The target is the DNA uptake protein ComE-like DNA-binding protein from Halomonas.

Target sequence: MASQARDCIDLNSASVERLDELPHVGPARAEDIVRGRPWASPDELTRIGGIGSGRFEDIQESGLLCR

Starting nanobody: QVQLQESGGGLVQAGGSLRLSCAASGSFFIVDTMGWYRQAPGKEREFVAGISRGGSANYADSVKGRFTISRDNAKNTVYLQMNSLKPEDTAVYYCAVRVIPIGVIVTGLSDYHAYWGQGTQVTVSS

Predicted complex (target, then binder):
Amino acid sequence: MASQARDCIDLNSASVERLDELPHVGPARAEDIVRGRPWASPDELTRIGGIGSGRFEDIQESGLLCR
Amino acid sequence: QVQLQESGGGLVQAGGSLRLSCAASGSFFIVDTMGWYRQAPGKEREFVAGISRGGSANYADSVKGRFTISRDNAKNTVYLQMNSLKPEDTAVYYCAVRVIPIGVIVTGLSDYHAYWGQGTQVTVSS
């Protein structure tokens, strides 16, 4: 499958539906991300209940977040 | 209760500069992440820049290299230095801050409170 670098997921602008595509992020956590804006760096995601360092690493390693 | 005071907007020619400020005031809170959003007429509000309490900054691609976010933690104030302004930067700019009440042990996002400013108009003429 060819890699596409476009359409990365931006924590500060992405829709709930796009955020829901992140590992460990379902509809409830996606809404928490929207409600918790602004985000200065991805590691702030550990402020969300249920996202500890391990799940954050999974999200990071997915390659889906904008740089 | 937290109050946000935005300032620094106005009219500027393309290529010019403006500096926005937003001071958070009130009692019994620590200011966490601060940032700026903007909304042009007929468009959705979009993220511009954010800065953590420790000073880590994040920018929308459309403003990287032209805008700089900074903060003064002693004054609970965030700044947005906007250089090389373009007509497409015309928008109402909103300050957004996340705060923690003093004395709270943070266990999740429900312990953080987000506040939004009333907005300040930036108009960039060609």

All structures and binding outcomes here are computed rather than measured.

The first mutant carries I51A, in the nanobody's CDR2. The starting design, our initial baseline, can't be placed reliably on the target, so what I51 touches is unknown. Side by side, the two designs are predicted to bind about equally well. The mutant's placement is just as uncertain, and I51 stays.

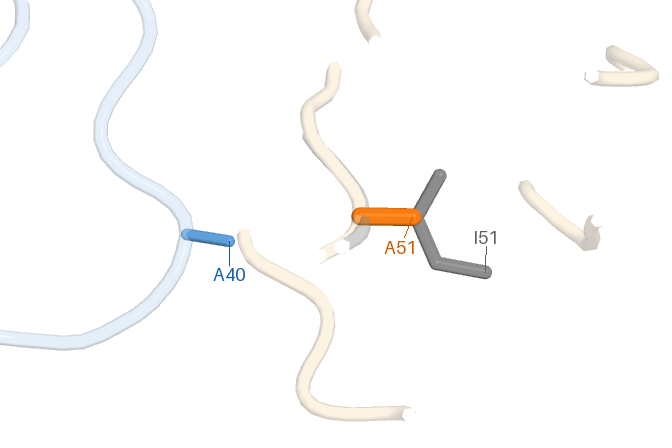
I51A is shown with the old side chain in gray, the new one in orange and target residue A40 in blue. Here and below, any dashes link polar atoms that lie close in one sampled model; only those that persist from model to model count as bonds in the text.

Y112R swaps a CDR3 tyrosine, its contacts also unknown, for a positively charged arginine. Grafting it onto the baseline loosens the predicted grip. Neither design has a dependable pose that could explain why, and the edit is dropped.

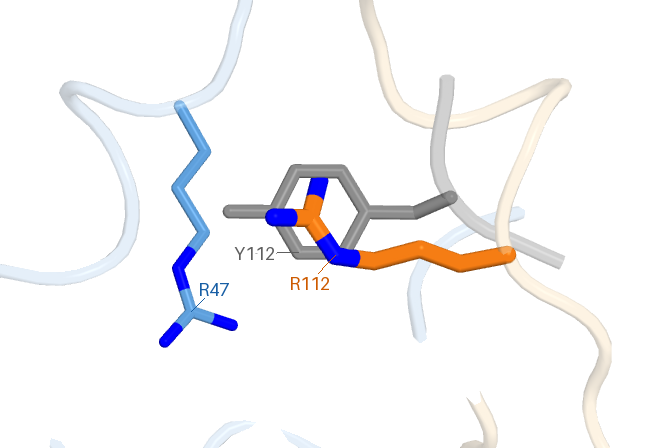
Y112R appears with target residue R47.

R98Y and L109F put aromatic rings at two CDR3 positions with no established partners. This mutant is expected to bind less tightly than the baseline. Its position on the target is unresolved and the two effects can't be separated, so both edits are set aside.

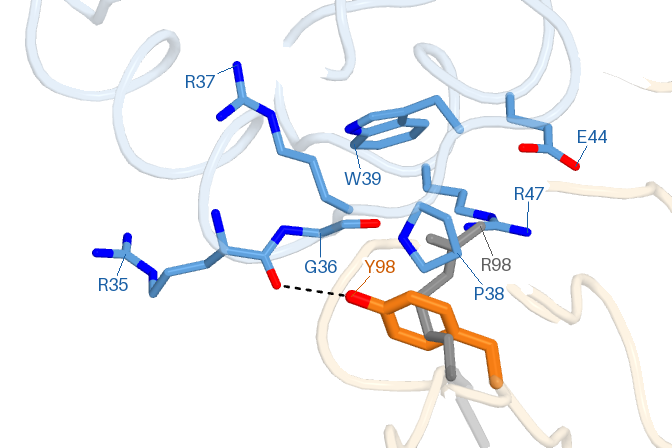
R98Y appears with target residues R35 through W39, E44 and R47.

G54S adds a small polar side chain to a CDR2 glycine whose contacts are likewise unknown. According to the model, binding is essentially unaffected. There is still no trustworthy interface to read, and the baseline stands.

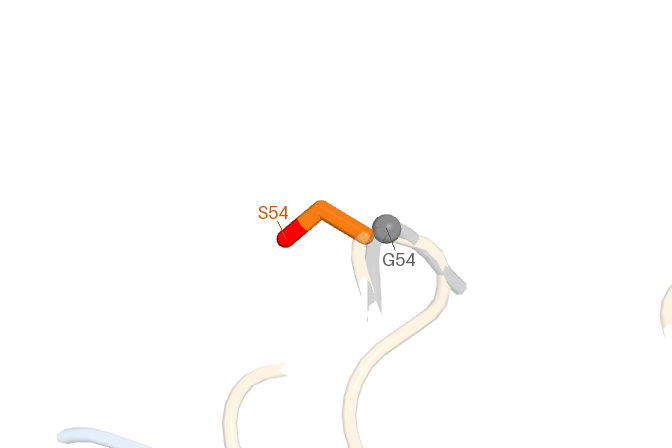
G54S is shown with no target residue near enough to draw.

A114S gives a hydroxyl to a CDR3 alanine with no known partner. The result is a large gain in predicted affinity, and this mutant becomes the baseline. The nanobody now has a well-defined pose, with S114 hydrogen bonding to the backbone of target R35 and R37. Alanine's methyl group can't make those bonds, so the hydroxyl probably anchors CDR3 to this stretch of main chain.

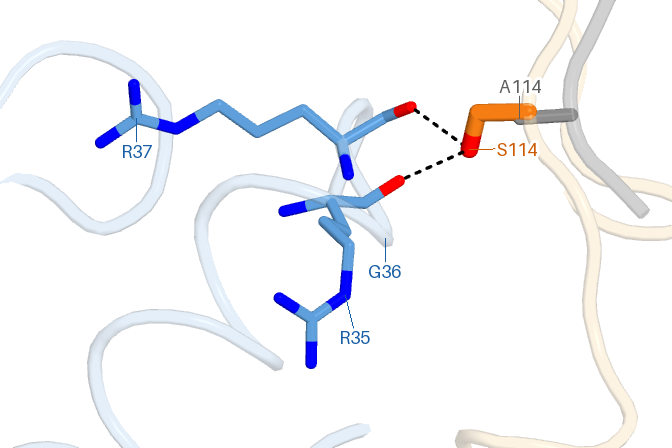
A114S appears with target residues R35, G36 and R37.

R98N and Y112G shrink two CDR3 residues. In the baseline, R98 forms a salt bridge with target E44, hydrogen bonds to the backbone of G36 and P38, and rests against G36 and W39, close to the like charge of R47. Y112 leans on that same target arginine. Against the baseline, the mutant is predicted to bind far more weakly and is dropped. The defined pose disappears, plausibly because so many interactions go at once, though neither edit can be blamed alone.

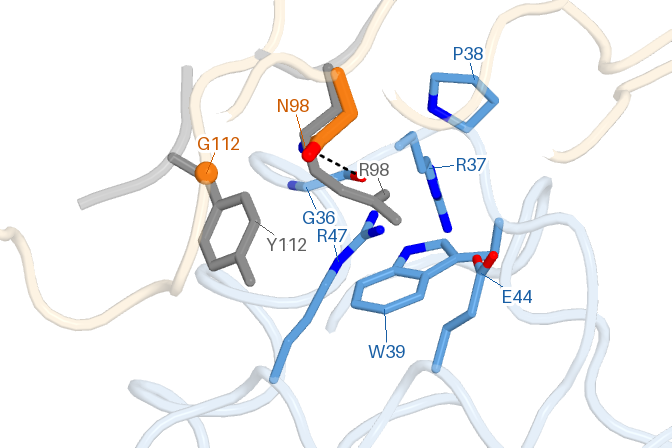
R98N and Y112G appear with target residues G36 through W39, E44 and R47.

N58D puts a negative charge on a CDR2 residue that lies against target A40. The edit weakens the modelled grip, so N58 stays. Aspartate still meets A40, but binder L109 loses its contact with target R47. The local contacts don't explain the decline.

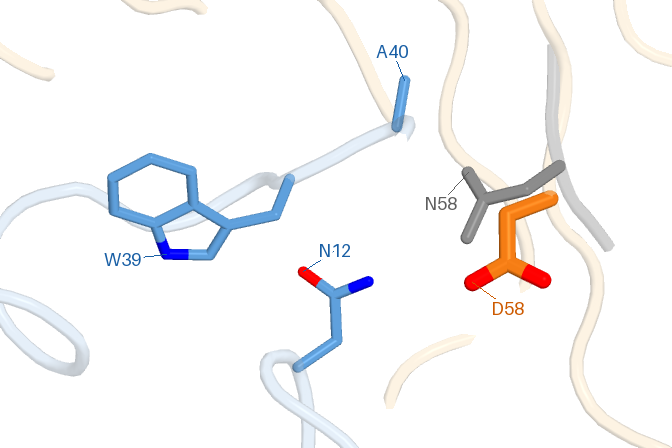
N58D appears with target residues N12, W39 and A40.

T33K replaces a CDR1 threonine that nestles against target P38, W39 and A40 and hydrogen bonds to E44. This mutant is expected to bind far less tightly than the baseline and is discarded. It no longer settles into a reliable pose. Lysine could in principle pair with E44, but it is probably too long for this snug site.

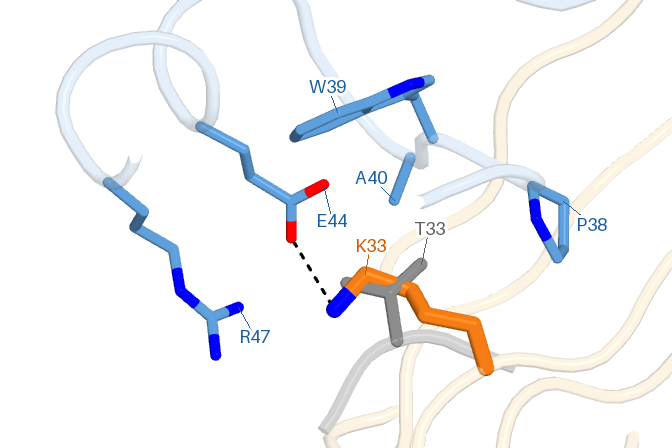
T33K appears with target residues P38, W39, A40, E44 and R47.

Y112D trades the CDR3 tyrosine lying on target R47 for an aspartate. In the model, binding decreases, and the edit isn't kept. Despite their opposite charges, D112 only grazes R47. Binder L109 also loses its packing against target D32 and R47, along with its backbone hydrogen bond to R47. The ring's broad surface seems to support this loop better than a short acid can.

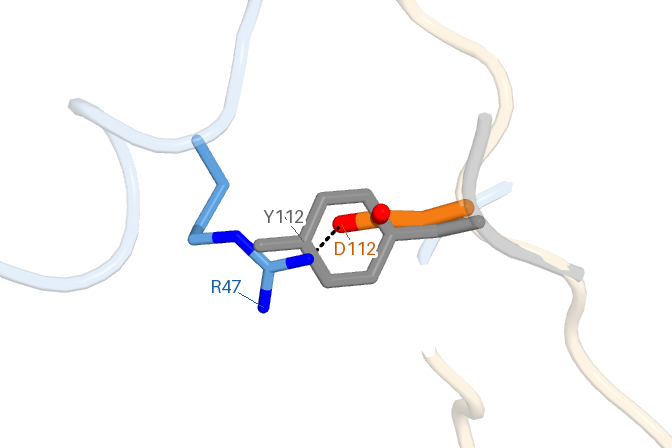
Y112D appears with target residue R47.

V104I and S114A come together in CDR3. V104 has no lasting contact with the target, while S114 bonds to the backbone of target R35 and R37. The pair brings a large loss in computed affinity, and the baseline holds. I104 remains unengaged, and A114 merely brushes R35 and R37. Given the earlier effect of A114S alone, the missing hydroxyl is the likely cause, although V104I may contribute.

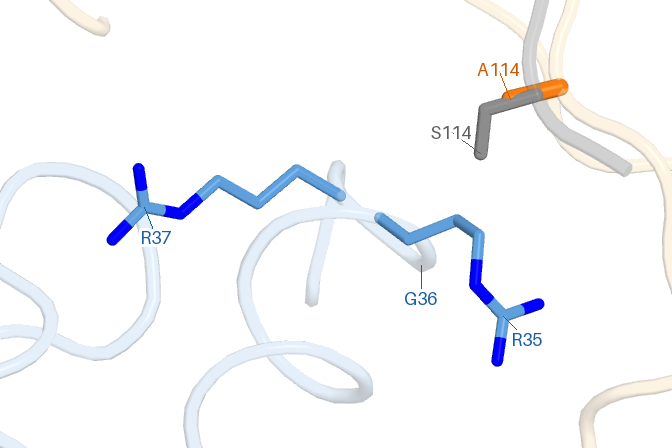
S114A appears with target residues R35, G36 and R37.

Y112F removes just the hydroxyl from the tyrosine that rests on target R47. The mutant is predicted to bind tighter than the baseline and takes its place. F112 packs against target D32 and G36. Elsewhere, binder N58 gains a hydrogen bond to the backbone of target W39, and binder L109 leaves target D32. Without its polar tip, the ring can apparently sit more comfortably against the target's helix.

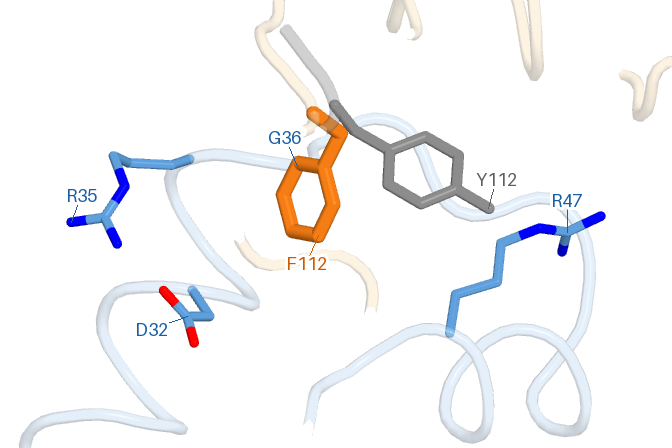
Y112F appears with target residues D32, R35, G36 and R47.

G50S changes a CDR2 glycine that only skims target A40. Adding it to the baseline leaves the predicted grip about the same, so G50 stays. The serine meets target P38 and hydrogen bonds to the backbone of W39, but binder N58 loses its own bond to W39. This looks like one interaction traded for another.

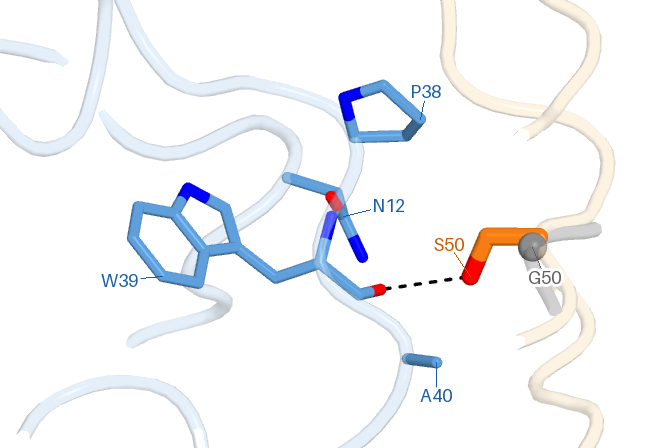
G50S appears with target residues N12, P38, W39 and A40.

P101D and H113Q alter two CDR3 residues, neither in steady contact with the target. The mutant is expected to bind more tightly, and both edits join the baseline. D101 still has no regular partner, and Q113 only brushes target R35. Their neighbours do more: I100 now packs against target R47, F112 reaches target W39, and R98 is no longer close to R47's positive charge. The benefit may come from a shift in loop shape, with neither edit's share known.

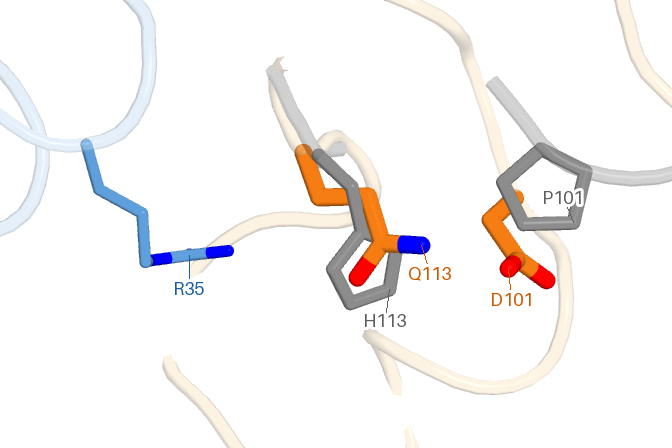
H113Q and P101D appear with target residue R35.

T33H and S114N enlarge two small polar residues. In CDR1, T33 sits against target P38 and A40 and bonds to E44. In CDR3, S114 touches target G36 and bonds to the backbone of R35, G36 and R37. According to the model, binding falls sharply, and both edits are dropped. No reliable pose remains. Crowding at either site could be responsible, but this pair can't tell us which.

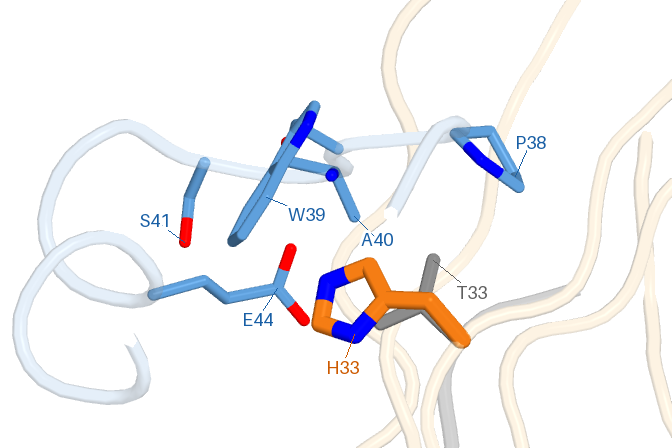
T33H is laid onto the earlier design's pose, with target residues P38 through S41 and E44.

S52K puts a lysine in CDR2, where serine makes only glancing contact with target A40 and E44. Computed affinity shows no real change, and the baseline stays. K52 forms a salt bridge with target D43, hydrogen bonds to S41 and lies against E44. Binder D111 also pairs with target R47, while binder T33 loses its packing on A40. The cost of pulling charged groups from water and ordering a flexible lysine may offset the new bonds.

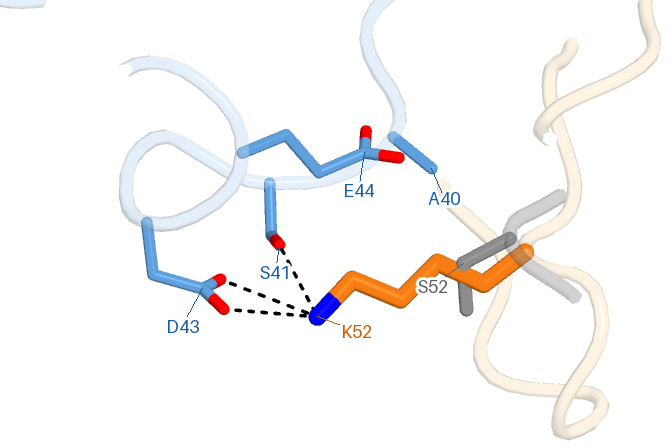
S52K appears with target residues A40, S41, D43 and E44.

G35A and F112L pair a CDR1 edit with a CDR3 edit. Binder G35 hardly reaches target P38, whereas F112 spreads across target D32, R35, G36, W39, R47 and I48 and makes a backbone hydrogen bond to R35. Compared with the baseline, the mutant is predicted to bind far more weakly and is not kept. A35 packs against P38, but L112 retains only G36, W39 and R47.

Binder Y37 shifts from target R37 to P38 and gains a hydrogen bond to N12. Meanwhile, binder N58 loses its bond to W39, I100 comes off R47, and R98 again sits near R47's like charge. Leucine probably covers less than the ring did, though the added methyl at binder position 35 could also disturb the fit.

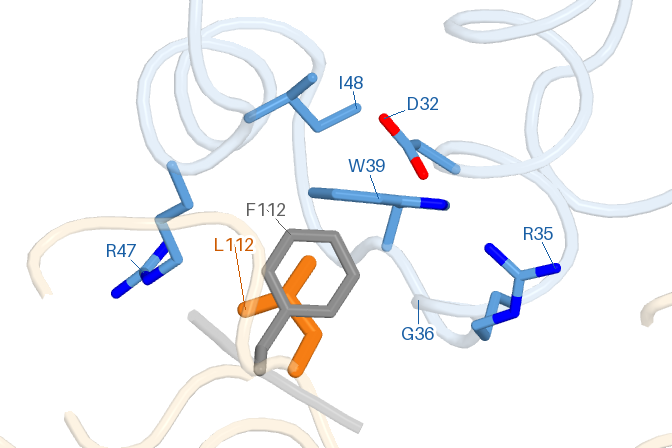
F112L appears with target residues D32, R35, G36, W39, R47 and I48.

The best design overall carries P101D, Y112F, H113Q and A114S. It has a confidently modelled interface and is predicted to bind far better than the starting nanobody.

Final sequence: QVQLQESGGGLVQAGGSLRLSCAASGSFFIVDTMGWYRQAPGKEREFVAGISRGGSANYADSVKGRFTISRDNAKNTVYLQMNSLKPEDTAVYYCAVRVIDIGVIVTGLSDFQSYWGQGTQVTVSS

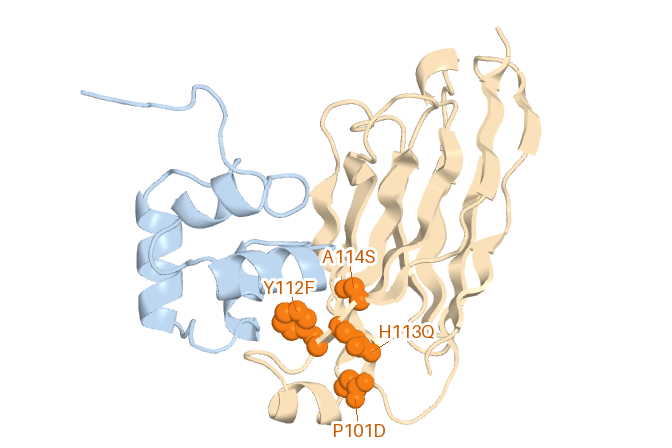
The whole final complex shows the target in pale blue, the binder in pale orange and the side chains that differ from the start as orange spheres.

For this target, the predictions favor a binder that hydrogen bonds to the backbone from R35 to W39. Serine at binder position 114 is the clearest case, joined by arginine at 98, which also pairs with target E44, and a neutral asparagine at 58. They favor a compact threonine at 33 beside target P38 and E44, and a nonpolar aromatic ring at 112. Around these, framework Y37 and F47 meet target N12, binder S110 bonds to target D32 and G49, and the binder's own D32 and I100 engage target R47. D101 and Q113 are favored as a pair, perhaps for how they shape CDR3.

The predictions argue against alanine at 114, lysine at 33, aspartate at 58 and either charge at 112. Less certainly, since those edits came in pairs, they also discourage replacing R98, enlarging S114 or swapping the ring at 112 for leucine. Extra polar contacts from positions 50 and 52 bring no predicted gain, so the priority is to preserve the backbone hydrogen bonds and the close fit of F112.